# Designing a minibinder for 2-amino-4-hydroxy-6-hydroxymethyldihydropteridine pyrophosphokinase

The target was bacterial 2-amino-4-hydroxy-6-hydroxymethyldihydropteridine pyrophosphokinase.

Target sequence: MSANETAGGGGLVANVFIGLGSNLGDRRRWLEQALAKLQAHPAVKVQRQSSLYRTEPVGLREQPEFLNQVVEVATRLAAPALLEVLLQIEKDLGRVREQKWGPRNIDLDLLAYDQLQLEAPALRLPHPALRARRFVLAPWAEIAPDFVLPDAKQTVAALLQQCPDHAAVIKLET

Starting binder sequence: MNFDYSKFFTEEELKEYEELAEEFKKENPNGQTLEDFEDFMSEKRPGLTMNEIRLLAQKFWDKLQ

This is the structural model for those sequences.
Amino acid sequence: MSANETAGGGGLVANVFIGLGSNLGDRRRWLEQALAKLQAHPAVKVQRQSSLYRTEPVGLREQPEFLNQVVEVATRLAAPALLEVLLQIEKDLGRVREQKWGPRNIDLDLLAYDQLQLEAPALRLPHPALRARRFVLAPWAEIAPDFVLPDAKQTVAALLQQCPDHAAVIKLET
Amino acid sequence: MNFDYSKFFTEEELKEYEELAEEFKKENPNGQTLEDFEDFMSEKRPGLTMNEIRLLAQKFWDKLQ
């Protein structure tokens, strides 16, 4: 029962947030399958999940809309090991792909790992780009409005209120 | 930070991606940022996820500098 028994010492590390996104194919099914794989992993417990959110297209070109979701997990894994789990899920779901270009089905992005700040090409935490996007902040604020990002020293709710990203984001009701 | 690249890429794929990293450096001698590499790889291999591309950037980082 040392401080190093788990990534957070003595138990599951909480306040770990993952962004899920899909912009092609049966987007709800891809999100559902990704979440199911996270839920099935023995070192990961899904604590909360946001509604699905849809981002309106920008510009005149026809392009697929993303469906986005944010989940909170508790995990025994250190952040790099958790990233490997996300990669494996992306790879497993991505093997069912047809022709045509571009990302096809699923992205799983580590947004924050408690108060950890990390800077490496493979892993930057909190996620430097996504943590400033409305399509991430809206679902994140739904489930964890009071979480304080360690680099910005502001809550998710405050970041959403101040967000300069003007893309329309629509919460999907079930 | 130590990733097990063999979980995600075959040896043949890693050789291919190393060659692409060299091609990137030759084609972009003045604009070698992580974002530039991500854009290049996304165009050349649209089936790679951003996480995979960043993992490759980590592996070949010294060649990209």
């Amino acid at each position: 029962m040392s401080a190093n028994e788990t990534a957070g010492g003595g138990g599951l590390v909480a306040n770990v947030f993952i962004g899920l996104g899909s912009n092609l194919g049966d987007r709800r099914r891809w999100l559902e399958q990704a979440l199911a794989k996270l839920q099935a992993h023995p070192a990961v417990k899904v604590q909360r999940q946001s509604s699905l959110y849809r981002t309106e297209p920008v510009g005149l070109r026809e392009q697929p809309e993303f469906l986005n979701q944010v989940v909170e997990v508790a995990t025994r894994l250190a952040a790099p090991a958790l990233l490997e789990v996300l990669l494996q899920i992306e790879k497993d779901l991505g093997r069912v792909r047809e022709q045509k270009w571009g990302p096809r089905n699923i992205d799983l992005d580590l947004l924050a790992y408690d108060q950890l700040q990390l800077e490496a090409p493979a892993l930057r935490l909190p996620h430097p780009a996504l943590r400033a996007r409305r399509f991430v902040l809206a679902p994140w604020a739904e489930i964890a409005p009071d979480f304080v990002l360690p680099d910005a020293k502001q809550t998710v709710a405050a970041l959403l209120q101040q967000c300069p990203d003007h893309a329309a984001v629509i919460k999907l009701e079930t | 930070m130590n990733f097990d690249y063999s979980k995600f890429f075959t040896e043949e794929e890693l050789k291919e991606y190393e060659e692409l990293a060299e091609e990137f450096k030759k084609e972009n001698p003045n604009g070698q940022t992580l974002e530039d590499f991500e854009d290049f790889m996304s165009e050349k291999r649209p089936g790679l996820t951003m996480n995979e591309i960043r993992l490759l950037a980590q592996k070949f980082w010294d060649k990209l500098q």

All structures and outcomes described here were predicted by computation, and none was tested experimentally.

## The N-terminal loop and helix 3

Following F3->T and K7->R, the binder was predicted to bind far less tightly than the starting design, which remained the current lead. R7 preserved the salt bridge to target E84. However, the F3 ring had nestled among target P80, L83, E84 and A122, whereas threonine only grazed E84, making lost packing the likelier cause.

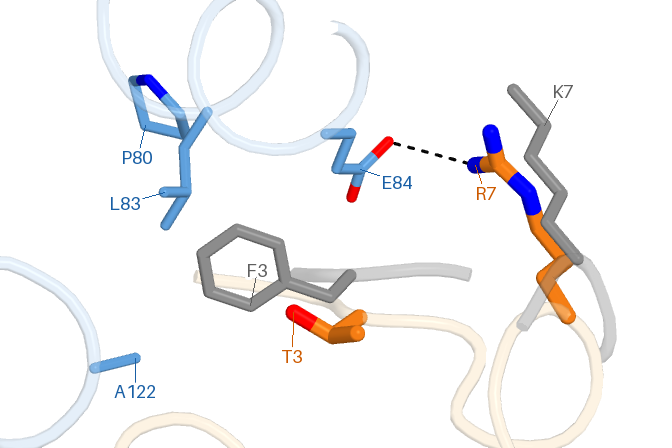
F3->T and K7->R near target P80, L83, E84 and A122, with old side chains gray, new ones orange and target residues blue. The close-ups each come from a single predicted structure, whose polar contacts are dashed; the text follows the consensus of the predictions, so the two can differ.

The predicted effect of F8->Y, N51->F, R54->D and Q58->Y was a large reduction in binding. The substitutions altered both the loop resting against target E84, L87 and Q88 and the binding face of helix 3. The variant could not be placed reliably, and no single substitution could be blamed.

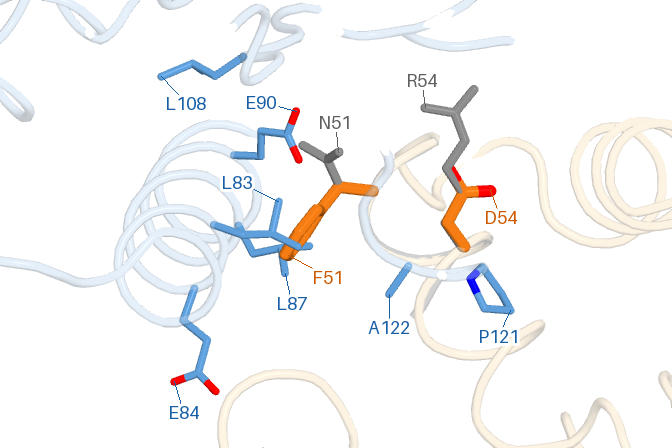
N51->F and R54->D, laid onto the earlier pose, near target L87, E90 and A122.

When F8->H and N51->D were introduced, modelled binding weakened greatly, leaving no dependable pose. The binder's N51 had hydrogen-bonded to target E90 and the L108 backbone. Aspartate lacks the amide's donor group and may have repelled E90, although the more polar histidine could also have contributed.

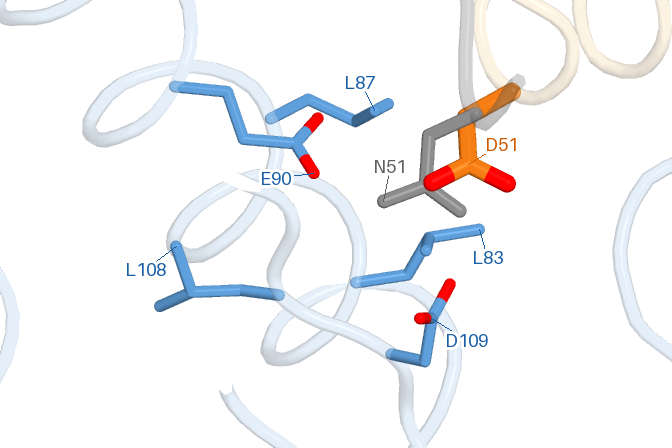
N51->D near target L87, E90 and L108.

Between the current lead and the variant with F3->I, F8->Y, E52->K and R54->N, the better predicted binder was the lead, by far. The binder shifted: I3 met target P121, Y8 retained only target L87, and N54 hydrogen-bonded to the P121 backbone. K52 paired with target E90 but approached the like-charged R104. New contacts elsewhere apparently could not compensate for the displaced N-terminal loop.

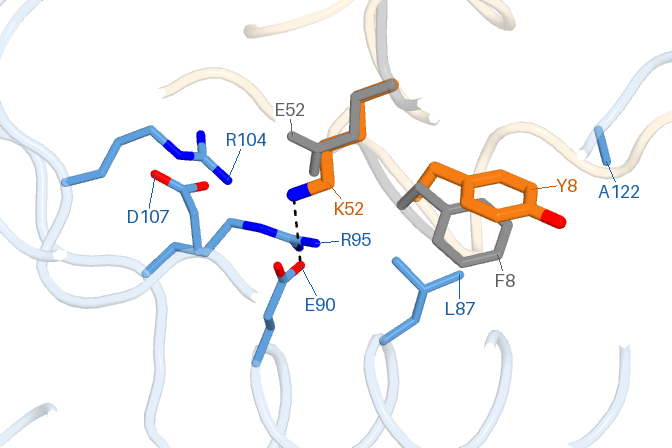
F8->Y and E52->K near target L87, E90 and R104, with the old binder laid onto the new pose.

Assessed for target binding, the variant with F3->I and N51->F was predicted to fall far below the current lead. Its placement was uncertain, but phenylalanine could not reproduce asparagine's side-chain hydrogen bonds, and isoleucine removed the loop's aromatic ring at position 3. Either might have mattered.

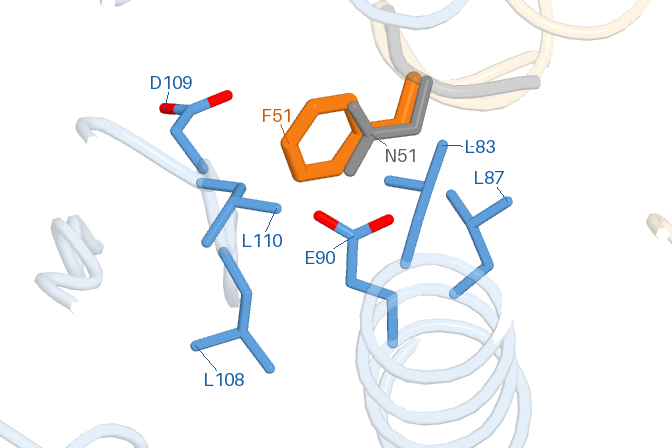
N51->F near target L83, L87, E90 and L108.

P46->T and Q58->K were evaluated next, and computed binding was much weaker. The binder's P46 had only brushed target R97 and W101 to P103, while Q58 had lain against target P121 and A122. Altered loop geometry or the added positive charge could have been responsible, but no trustworthy pose emerged.

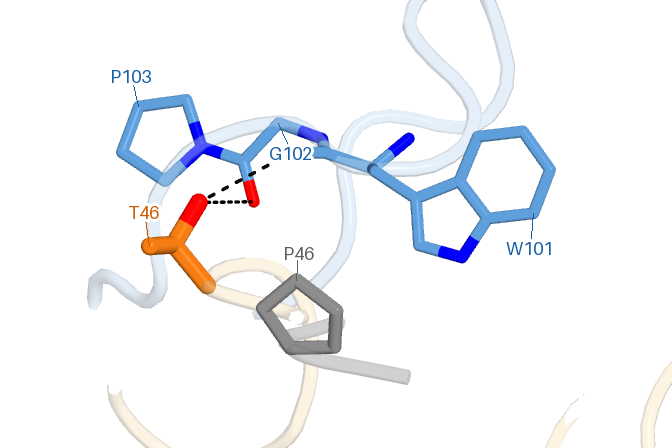
P46->T near target W101, G102 and P103.

Following F3->R alone, the binder was expected to bind far less tightly, and it found no well-defined position. This isolated the importance of F3: the largely nonpolar patch around target P80, L83 and A122 probably suited a ring better than a charged chain, despite the nearby E84.

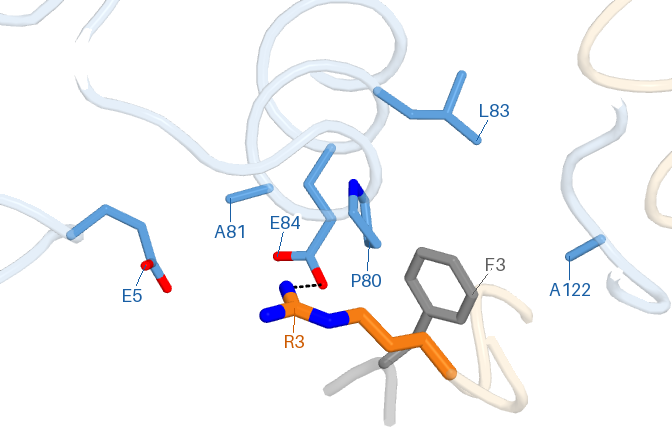
F3->R near target P80, L83, E84 and A122.

## Helix 3 and its surroundings

The predicted effect of G47->A, in the loop before helix 3, was a large reduction in binding. A backbone hydrogen bond to target R97 gave way to contact with W101. Farther away, the binder's F3 left target P80, L83 and A122 for L87, a rearrangement that may explain the loss.

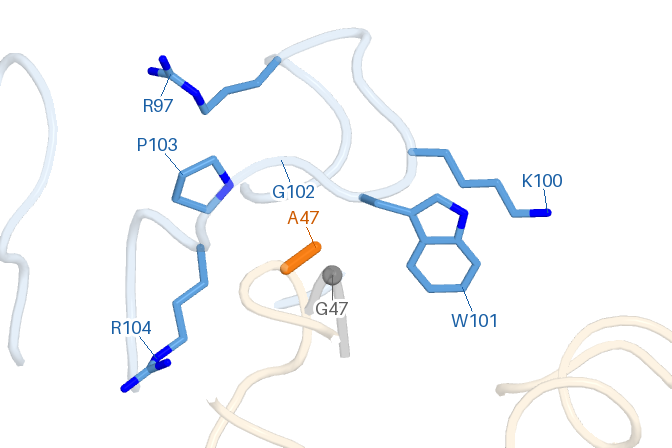
G47->A near target R97, W101 and R104.

When Q58->E was introduced into helix 3, predicted binding improved, and this variant became the current lead. Glutamate kept glutamine's packing against target P121 and A122 and the hydrogen bond to the A122 backbone. The binder's E35 gained a salt bridge to target R124, so the benefit may have been indirect.

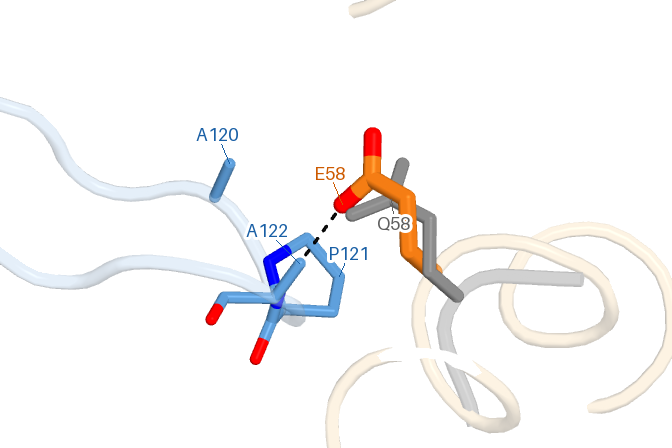
Q58->E near target A120, P121 and A122.

Between the current lead and the variant with F8->Y, F9->M, L48->G and D62->K, predicted binding strongly favored the lead. Of the replaced residues, only F8 had made substantial contact, with target E84, L87 and Q88. Tyrosine's hydroxyl may have fitted poorly there, but the uncertain pose left the cause open.

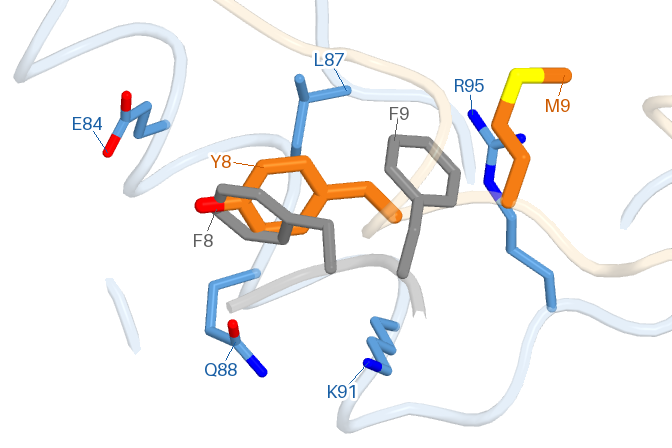
F8->Y and F9->M near target E84, L87, Q88 and K91.

On assessment, the variant with F8->Y, E38->L, L48->F and A57->V was predicted to bind much less strongly, again without a reliable pose. Leucine could not maintain the salt bridge from binder E38 to target R124. Every variant containing Y8 had fared badly, although always alongside other substitutions.

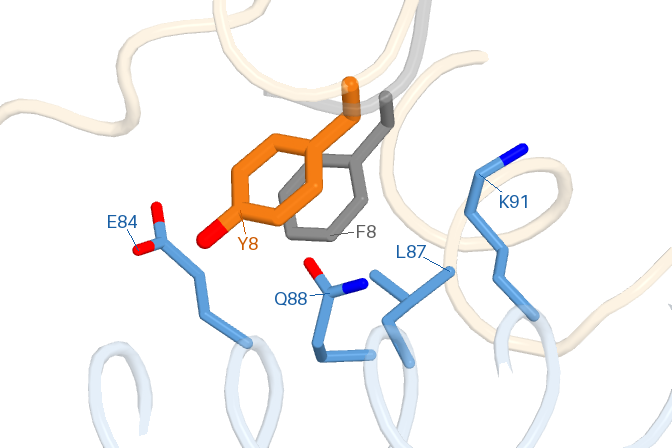
F8->Y, laid onto the earlier pose, near target E84, L87, Q88 and K91.

M50->Q was evaluated alone, and the binder was predicted to bind more weakly than the current lead. Neither side chain at this helix 3 position touched the target consistently, so the contacts did not explain the decline.

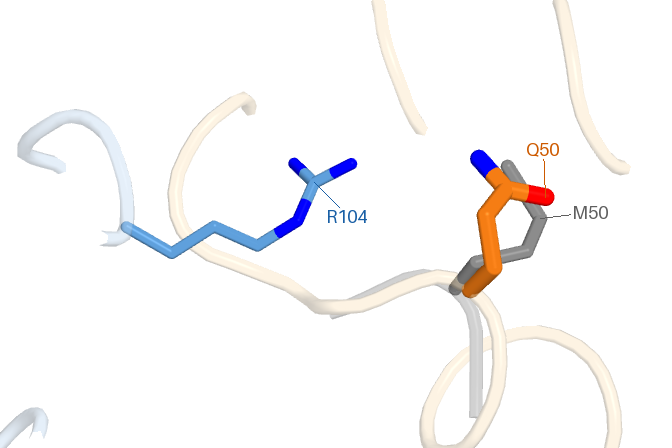
M50->Q near target R104.

Following E38->P, T49->S, M50->Q and R54->G, the binder was predicted to bind more tightly, and all four entered the current lead. S49 kept the hydrogen bond to target E90, P38 lost the salt bridge to target R124, and Q50 remained unengaged. Removing the binder's R54 sacrificed a hydrogen bond to target H127 but also took a positive charge away from R124. Relieved repulsion was a plausible benefit, though no variant isolated it.

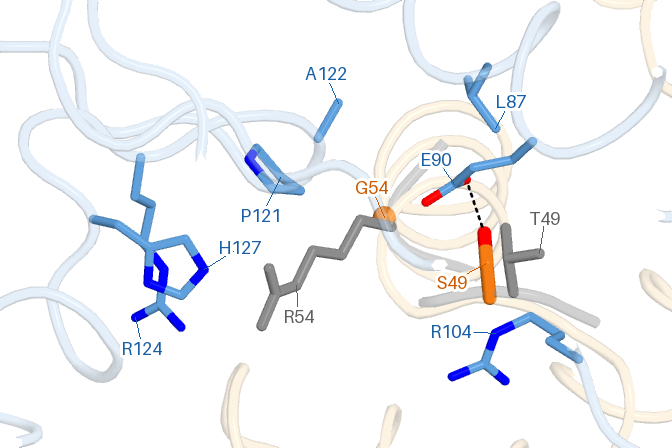
T49->S and R54->G near target E90, R104, R124 and H127.

## The loops at the edges of the interface

The predicted effect of S42->K and G47->D on binding was neutral, and neither was retained. Binder position 42, in helix 2, still made no lasting contact. D47 replaced glycine's glancing contacts with packing against target W101 and a backbone hydrogen bond to R104, without evident net benefit.

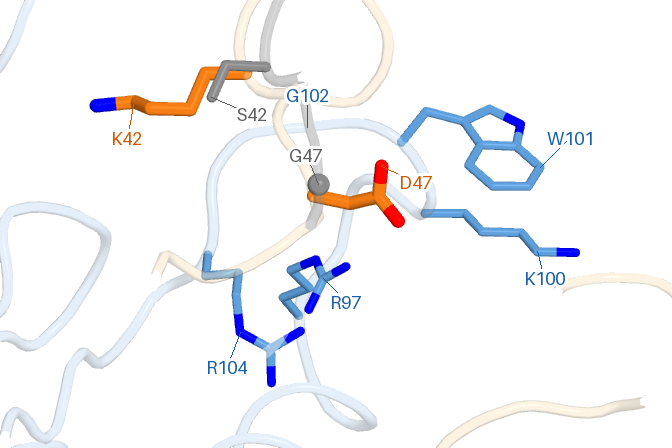
G47->D and S42->K with target W101, G102 and R104.

When Y17->V, R45->Y, G47->W and S49->N were introduced, modelled binding stayed about the same, and the current lead stood. V17 and Y45 met target W101, W47 lay against target G102 and P103, and N49 added a hydrogen bond to target D107. Meanwhile, N51 lost contact with target L83. Despite the earlier alanine result, glycine was evidently dispensable at binder position 47 in this background.

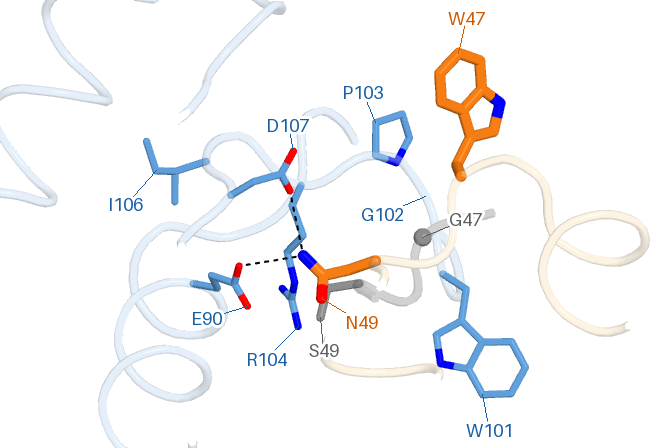
S49->N and G47->W near target E90, G102, P103 and D107.

Between the current lead and the variant with F3->V and E52->N, the lead was by far the better predicted binder. Valine, like threonine before it, scarcely reached target E84 and left the nonpolar patch. N52 lost the salt bridge to target K91 and most contact with L87. Both losses could have contributed.

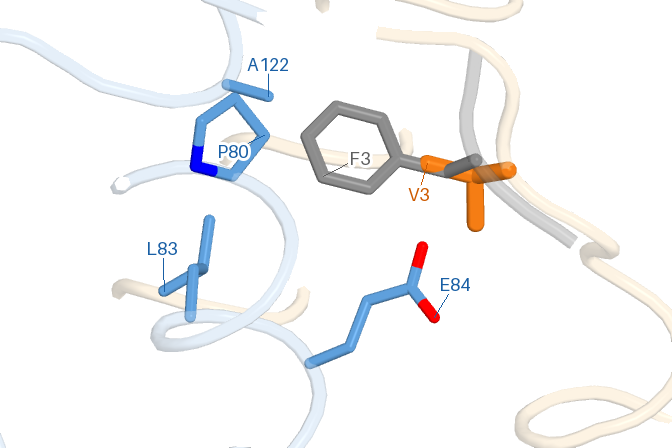
F3->V near target P80, L83, E84 and A122.

Assessed next, the variant with L34->E and S49->H was predicted to bind about as strongly as the current lead, and was not kept. H49 exchanged the hydrogen bond to target E90 for bonds to D107 and the I106 backbone, while E34 gave up leucine's packing against target P121 and R124. Gains and losses may have cancelled.

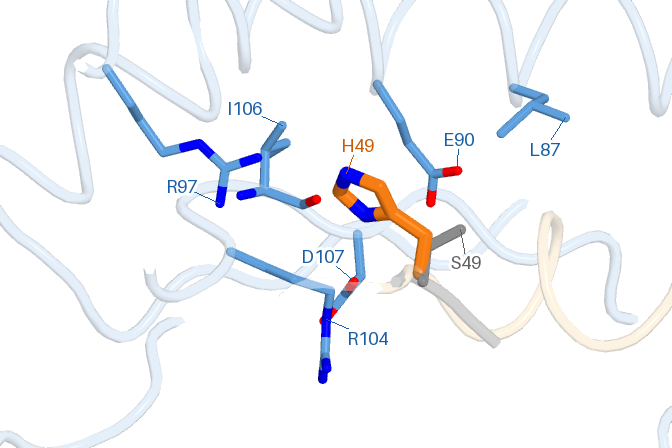
S49->H near target E90, R104, I106 and D107.

S6->K and Q32->A were evaluated together; the variant was predicted to bind more strongly and became the current lead. Neither loop position engaged the target steadily before or after. Elsewhere, binder L55 gained contact with target L83 and binder K7 lost its salt bridge to target E84, which did not clearly explain the improvement.

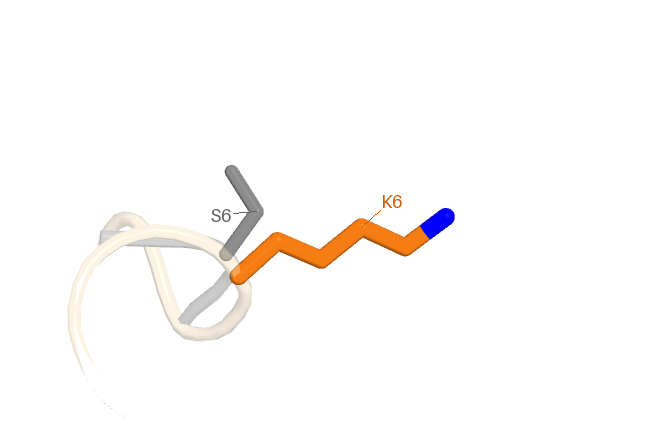
S6->K, with no target residue close enough to be drawn.

Following F8->N and Q50->H, the binder was expected to bind less tightly, and both were discarded. N8 hydrogen-bonded to target E84 and still touched L87, but lost the ring's packing against E84, Q88 and K91. Binder M1 also left target L118. H50 only skimmed target D109 and H127, so the missing ring seemed the likelier cause.

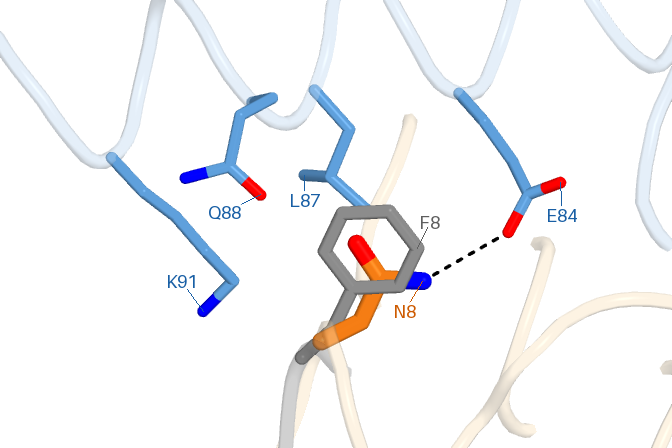
F8->N near target E84, L87, Q88 and K91.

## The interface as a whole

The best design carried S6->K, Q32->A, E38->P, T49->S, M50->Q, R54->G and Q58->E. It was predicted to bind far better than the starting design, with a confidently modelled interface.

Final sequence: MNFDYKKFFTEEELKEYEELAEEFKKENPNGATLEDFPDFMSEKRPGLSQNEIGLLAEKFWDKLQ

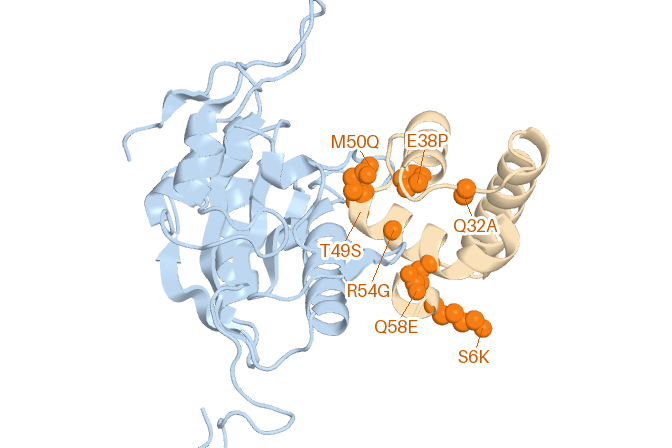
The final complex, with the target pale blue, the binder pale orange and side chains that differ from the start as orange spheres.

The predictions favored a binder that covered the target helix from P80 to K91 with nonpolar side chains: M1, F3, F8 and L55. Evidence was strongest for phenylalanine at position 3. Every variant replacing F8 or N51 also lost ground, though always with accompanying substitutions. The N51 amide appeared well matched to target E90 and the L108 backbone, and an acidic residue at binder position 52 to target K91.

Around target P121 to R124, the favored design combined packing from L34 and W61 with glutamates at 35 and 58 and no arginine at 54. Binder position 49 accepted several hydrogen-bonding side chains, while extra contacts near target W101 brought no net gain. The predictions argued against shrinking or charging F3 and, more tentatively, against replacing F8, removing the N51 amide or placing positive charge beside target R124.